The target is the C-terminal domain of the RNA polymerase alpha chain from Pedobacter.

Target sequence: MEKEDILDIPIEKLGFSSNFRRACDTMNVSTLNDITSVLPEQLINKKGFSYSWLGELSAYLDKKGLLHLLQRP

Starting minibinder sequence: QQSVREEIREARRAFRRLLRRLLRRARREGFLNGANPEVFSYIGLLARIFRQFIKALRRRAGAESEEEEEEEEEEE

Structure prediction before any mutation:
């Protein structure tokens, strides 16, 4: 499986926790691309954002070797 | 104000929790395959990411500097 292919797979298919998926629904993000394409300022203003959510996201991307995508390009 | 301070504290707590998890993984993988430097570079990246989010939070709250005491010795 290509690493970048997962960025367009719906989040509910990637095996995140139910809390994570619920937060993503509240934040109106559907894929990892939706998250990595916006600035931290935009993310922290979304309803549903939490630092627990950020932590789970970071752990997942680290496992896939994609953590650098959370940094601004 | 108080909610901003609580959010920053929560962010640091979440970062610390994740950092511990990554350090435990680094010790396991470093003993098995010697990939220690790669895991540590990810830890540094994680720290920068959380710092970006904390800076964004402080900017929104109008406290442009993160120079205040981190120890939380004072109560308002």
């Amino acid at each position: 499986m290509e690493k970048e292919d997962i960025l367009d797979i719906p989040i509910e298919k990637l095996g995140f926790s139910s809390n994570f998926r619920r937060a993503c629904d509240t934040m109106n993000v559907s894929t990892l691309n939706d998250i990595t394409s916006v600035l931290p300022e935009q993310l922290i203003n979304k309803k549903g954002f939490s630092y627990s959510w950020l932590g789970e996201l970071s752990a997942y991307l680290d496992k896939k070797g994609l953590l650098h995508l959370l940094q601004r390009p | 104000q108080q909610s901003v301070r609580e959010e920053i504290r929560e962010a640091r707590r979440a970062f610390r929790r994740l950092l511990r998890r990554l350090l435990r993984r680094a010790r396991r993988e470093g003993f098995l395959n010697g990939a220690n430097p790669e895991v540590f570079s990810y830890i540094g990246l994680l720290a920068r990411i959380f710092r970006q989010f904390i800076k964004a939070l402080r900017r929104r709250a109008g406290a442009e500097s993160e120079e205040e005491e981190e120890e939380e010795e004072e109560e308002e």

All structures and binding effects described here are predicted by computation, and none has been measured.

Step 1 puts isoleucine in place of both Leu57 and Arg60, in the binder's second helix. The pair is predicted to be deleterious. Neither the starting design nor this variant can be placed on the target with confidence, so contacts offer no explanation. The starting design remains the current lead.

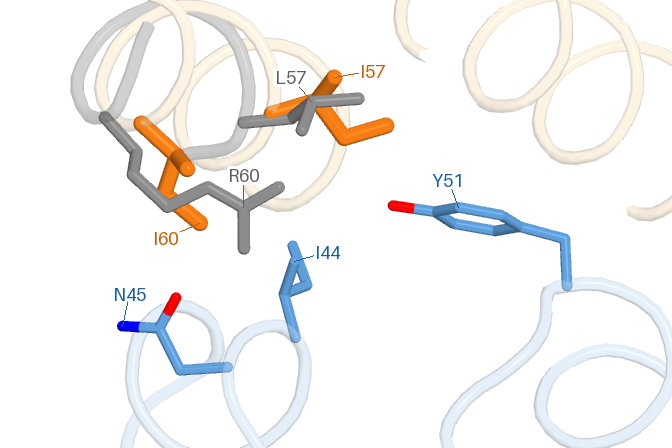
Isoleucine at binder positions 57 and 60 near target Ile44, Asn45 and Tyr51, with old side chains in gray, new ones in orange and target residues in blue. Only one of the repeated predictions is pictured each time, with dashes for its possible hydrogen bonds; the text goes by what most predictions agree on, which may be fewer bonds.

Step 2 tries tryptophan in place of Ala14 and isoleucine in place of Leu18 in the binder's first helix, with phenylalanine in place of both Leu45 and Leu57 in the second. Predicted affinity decreases. The added aromatic bulk brings no reliable binding position, and the edits are dropped.

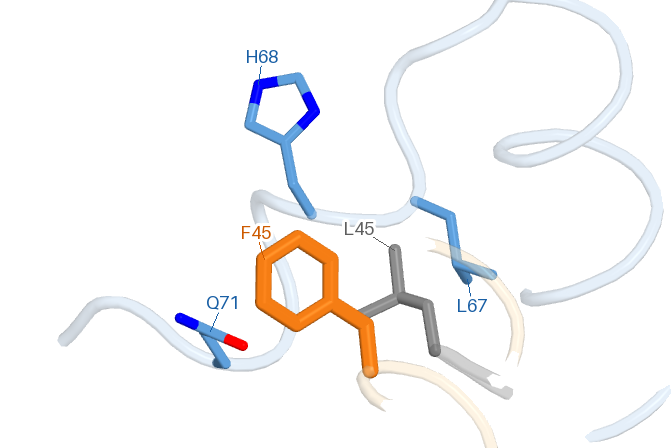
Phenylalanine in place of binder Leu45, with target Leu67, His68 and Gln71.

Step 3, with serine in place of Ala11 and methionine in place of Phe53, edits each of the binder's helices and is predicted to impair binding. The placement is still too uncertain to attribute this to either edit, and neither is kept.

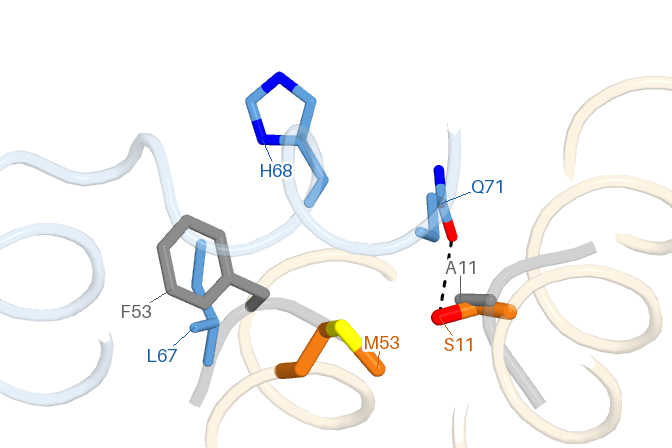
Serine at binder position 11 and methionine at 53, with target Leu67, His68 and Gln71 and the old binder overlaid on the new pose.

Step 4 introduces arginine in place of Glu10 and glutamate in place of Ile49. This binder is predicted to bind more weakly. One edit reverses a charge on the first helix and the other adds one to the second, but there is again no dependable complex to interpret. The starting design stays the current lead.

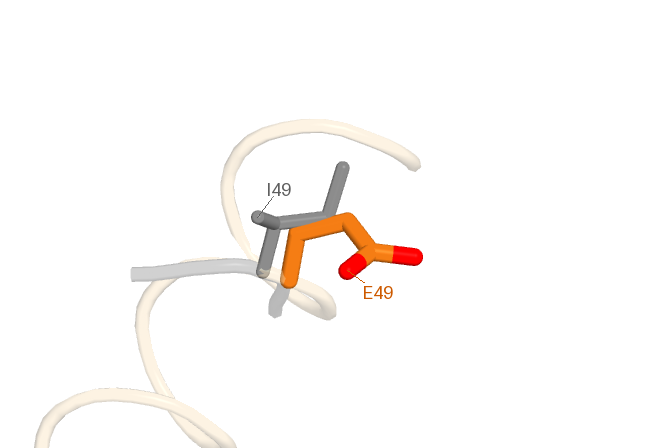
Glutamate in place of binder Ile49, with the old binder overlaid on the new pose and no target residue close enough to draw.

Step 5 places arginine in place of Tyr42, in the binder's second helix, and predicted affinity increases sharply. With tyrosine the binder has no well-defined position, whereas now it docks, with Arg42 forming a salt bridge to target Asp62. The long, positively charged side chain complements the carboxylate as a neutral ring cannot, and probably helps select one orientation. This lone edit accounts for the gain, and the variant becomes the current lead.

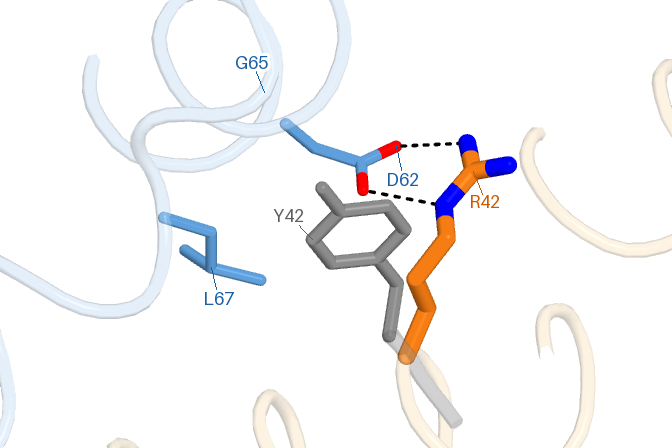
Arginine in place of binder Tyr42, with target Asp62, Gly65 and Leu67.

In step 6, isoleucine in place of Leu22 is predicted to be neutral. Either side chain only grazes target Asp62 from the binder's first helix. Elsewhere, binder Leu18 leaves target Gly55 and binder Arg25 loses a salt bridge to target Asp62, while binder Arg59 no longer sits near the like charge of target Arg72. These changes may offset one another. Leucine is retained.

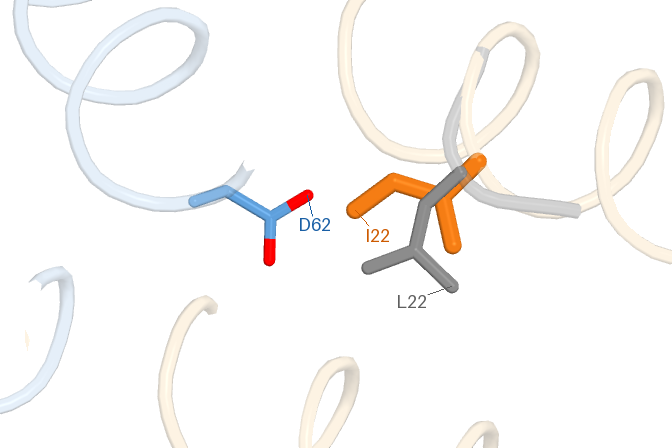
Isoleucine in place of binder Leu22, beside target Asp62.

Step 7 combines threonine in place of Glu7 with valine in place of Ala14, both in the binder's first helix. Together they are predicted to improve binding. Glu7 hardly reaches target Tyr51, but Thr7 rests against it, and Val14 keeps the contact that alanine makes with the same residue. Binder Phe53 also gains packing and a backbone hydrogen bond with target Tyr51, while binder Leu57 loses its packing there. Compact, uncharged side chains plausibly make a better seat for the aromatic ring, although the two contributions cannot be separated. Both edits enter the current lead.

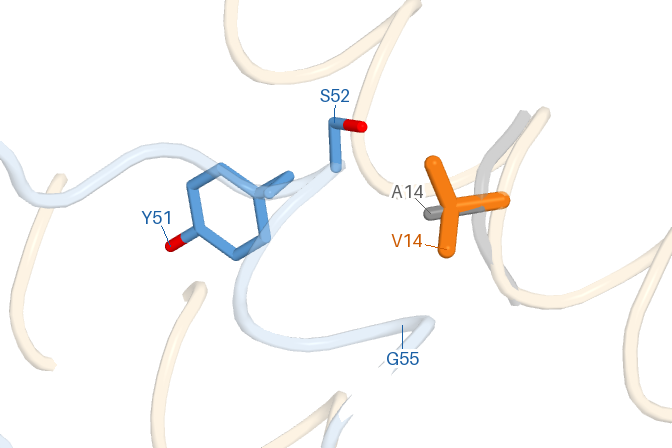
Valine in place of binder Ala14, with target Tyr51, Ser52 and Gly55.

Step 8 brings valine in place of both Leu19 and Ile49, arginine in place of Gln52 and serine in place of Arg60. The set is predicted to be beneficial. The clearest change is at binder position 52. Glutamine merely brushes the target, while arginine lies against target Pro40 and Gln71 and hydrogen bonds to the backbone of target Leu70 and Arg72. Its long stem suits packing, and its tip is a good donor for backbone carbonyls.

At binder position 60, serine trades arginine's packing and backbone hydrogen bond at target Ile44 for a hydrogen bond to target Asn45. Binder Val49 preserves the hydrophobic contact with target Leu67 and Leu70, and position 19 stays out of steady contact. Arg52 is a plausible source of the gain, but it is not tested alone. All four edits are carried forward.

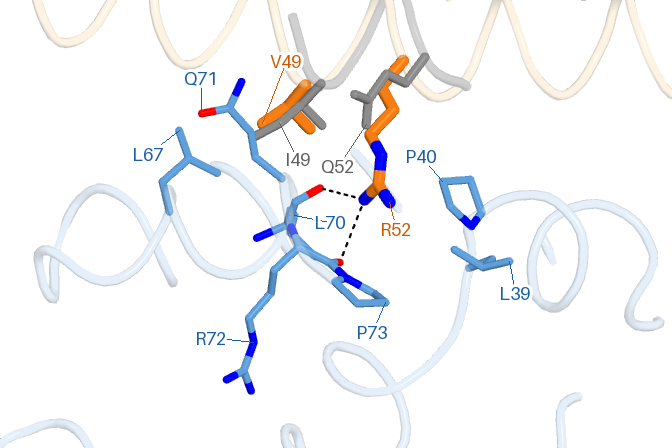
Arginine at binder position 52 and valine at 49, with target residues including Pro40, Leu67, Leu70, Gln71 and Arg72.

Step 9 returns to isoleucine in place of Leu22, and predicted affinity is essentially unchanged. Both side chains again make only glancing contact with target Asp62, which suggests that branching matters little at this peripheral position. The current lead keeps leucine.

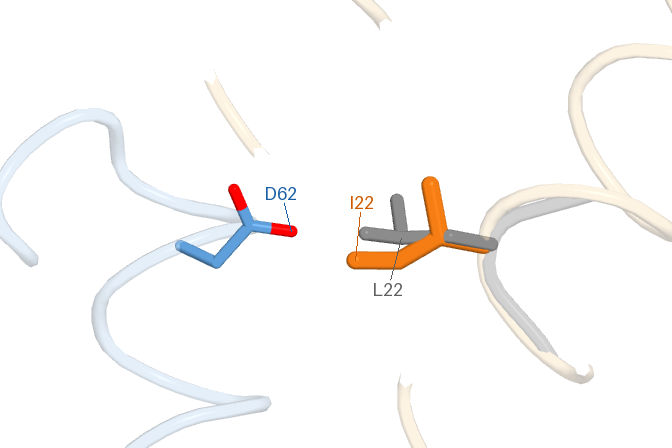
Binder position 22 with isoleucine in place of leucine, next to target Asp62.

Step 10 uses glutamine in place of Arg25, in the binder's first helix, and glutamate in place of Phe31, in a loop. The variant is predicted to bind more tightly. Arg25 only skims target Lys63, and Gln25 has no lasting contact, nor does either residue at position 31. Direct contacts therefore do not explain the gain, though less positive charge near a target lysine might help. This variant becomes the current lead.

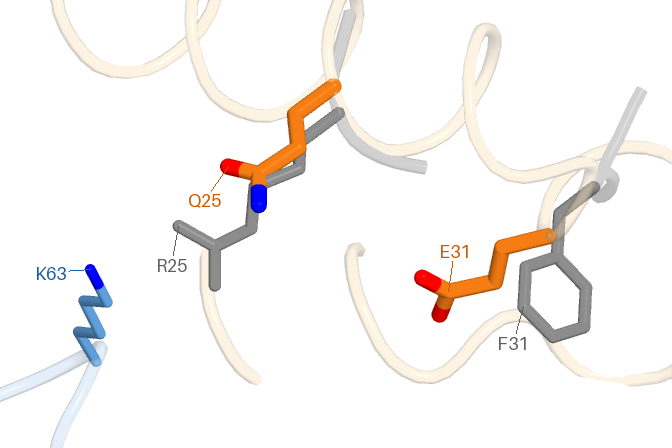
Glutamine at binder position 25 and glutamate at 31, with target Lys63.

Step 11 tests histidine in place of Gln1, at the binder's amino terminus, and valine in place of Arg51, in its second helix. The edits are predicted to be neutral. Neither position engages the target consistently before or after, which fits the result, and the edits are not adopted.

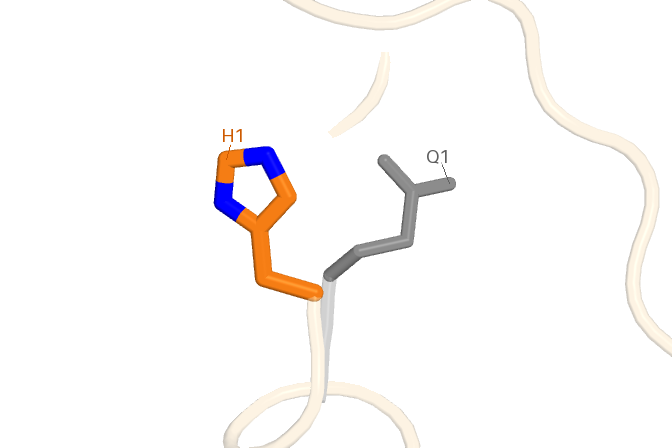
Histidine in place of binder Gln1, with no target residue close enough to draw.

Step 12 puts glutamine in place of Phe53 and alanine in place of Ser60, a pair predicted to be strongly deleterious. In the current lead, binder Phe53 nestles among target Pro40, Leu43, Ile44, Phe49, Tyr51 and Leu54. Polar glutamine is a poor match for this hydrophobic pocket and holds no steady contact. Alanine, lacking a hydroxyl, loses the hydrogen bond to target Asn45. The binder also shifts, with its Leu45 and Arg52 releasing target Gln71 and its Arg52 losing the bond to the backbone of target Leu70. The vacated pocket is the likelier cause, although the edits are not separated. Both are discarded.

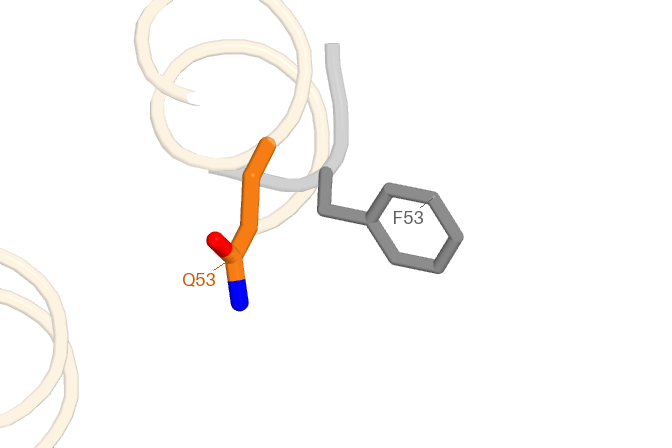
Glutamine in place of binder Phe53, with the old binder overlaid on the new pose and no target residue close enough to draw.

Step 13 edits the binder's second helix with phenylalanine in place of Arg42, arginine in place of Leu45, lysine in place of Arg48 and tyrosine in place of Phe50. Predicted affinity decreases. Phe42 packs against target Ser58, Ala59, Asp62 and Leu67 but cannot form a salt bridge. Arg45 takes over the bridge to target Asp62 and makes a backbone hydrogen bond with target Gln71, giving up leucine's packing on target Leu67, His68 and Gln71. Tyr50 keeps phenylalanine's contacts and adds hydrogen bonds to the backbone of target Tyr51 and Gly55. Lys48, like arginine, scarcely meets target Gln71.

Some packing is gained elsewhere, but binder Thr7 leaves target Tyr51, binder Phe53 loses its hydrogen bond to that residue, and binder Leu46 leaves target Leu67. The new interactions apparently fail to repay the old ones, so the current lead stands.

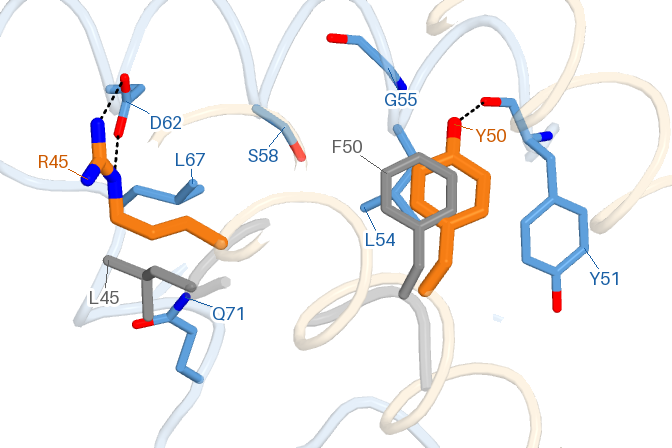
Tyrosine at binder position 50 and arginine at 45, with target residues including Tyr51, Gly55, Asp62, Leu67 and Gln71.

Step 14, with valine in place of Leu45 and isoleucine in place of Leu57, is predicted to impair binding. The shorter Val45 still meets target Leu67 and His68 but no longer packs against Gln71. Ile57 settles against target Ile44, which leucine only brushes. Meanwhile, binder Phe50 and Phe53 lose their hold on target Tyr51, although binder Glu10 gains contact with it. The loss of aromatic packing may matter as much as the shorter side chain. Neither edit is kept.

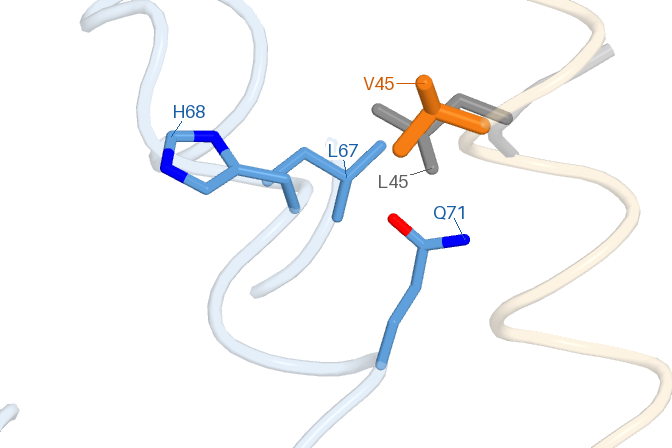
Valine in place of binder Leu45, with target Leu67, His68 and Gln71.

Step 15 tries tryptophan in place of Glu10 and tyrosine in place of Leu45. The binder is predicted to bind much more weakly. Glu10 lies at the fringe of target Tyr51 and Ser52, and tryptophan finds no steady contact. Tyr45 packs against target Leu67 and Gln71 but loses His68, while binder Arg52 gains a hydrogen bond to the backbone of target Gln71. These modest changes do not explain so large a drop, and the current lead is unchanged.

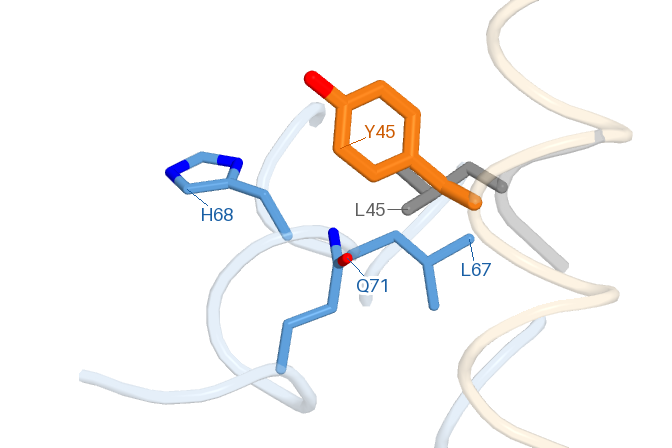
Tyrosine in place of binder Leu45, with target Leu67, His68 and Gln71.

In step 16, proline in place of Val4 leaves predicted affinity about the same. Neither residue holds any contact with the target. Proline often disrupts helices, but it is probably tolerated here because it lies near the start of the first one. Valine stays.

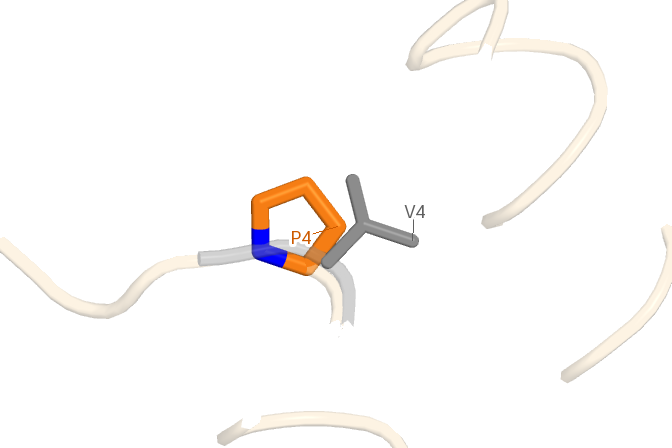
Proline in place of binder Val4, with no target residue close enough to draw.

Step 17 combines leucine in place of Thr7, alanine in place of Arg52, arginine in place of Phe53 and tryptophan in place of Leu57. It is predicted to impair binding severely, and the binder no longer has a reliable position on the target. Alanine cannot reproduce Arg52's reach to target Pro40, Leu70 and Gln71. Arginine at binder position 53 would bring a charge into the hydrophobic pocket, and the larger residues at 7 and 57 might crowd target Tyr51. Any of these could contribute, and all are discarded.

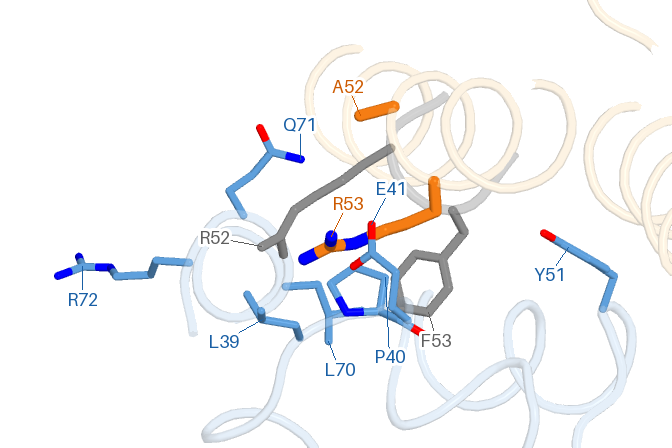
Arginine at binder position 53 and alanine at 52, overlaid on the earlier design's pose, with target residues including Pro40, Tyr51, Leu70, Gln71 and Arg72.

The best design overall is the current lead established in step 10, which carries the edits of steps 5, 7, 8 and 10. It is predicted to bind far more tightly than the starting design, with a confidently modelled interface.

Final sequence: QQSVRETIREARRVFRRLVRRLLRQARREGELNGANPEVFSRIGLLARVFRRFIKALRRSAGAESEEEEEEEEEEE

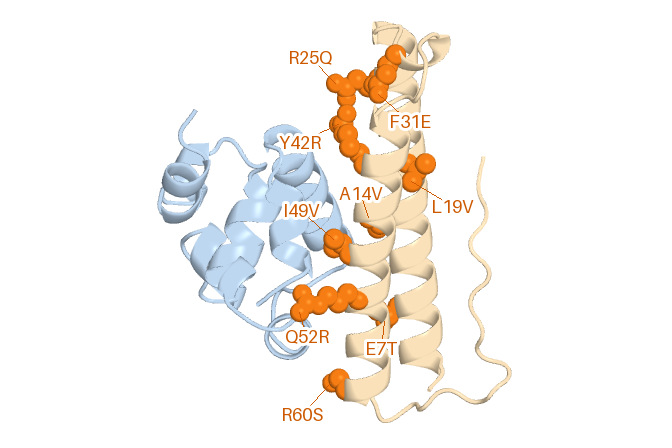
The whole final complex, with the target in pale blue, the binder in pale orange and side chains that differ from the start as orange spheres.

Against this target, the predictions favor a hydrophobic core with polar links around it. The best-supported link is arginine at binder position 42, paired with target Asp62. At the core, they favor phenylalanine at binder position 53, in the pocket lined by target Pro40, Leu43, Ile44, Phe49, Tyr51 and Leu54. Target Tyr51 is further enclosed by binder Phe50 and by compact side chains at 7, 11 and 14, with binder Leu18 resting on target Gly55 nearby.

Aliphatic side chains at binder positions 45, 46 and 49 cover the patch around target Leu67, with leucine at 45 also spanning target His68 and Gln71. Around the rim, the favored design has arginine at 52 to reach the backbone of target Leu70, alanine at 56 against target Pro40 and Glu41, and serine at 60 to hydrogen bond with target Asn45.

The predictions argue against an aromatic residue at binder position 42, a polar or charged residue at 53, replacing Leu45, and loosening the packing around target Tyr51. Apart from the comparison of tyrosine and arginine at 42, these cautions rest on combined edits and are correspondingly less certain. The edits tried at binder positions 1, 4, 22 and 51 make little predicted difference.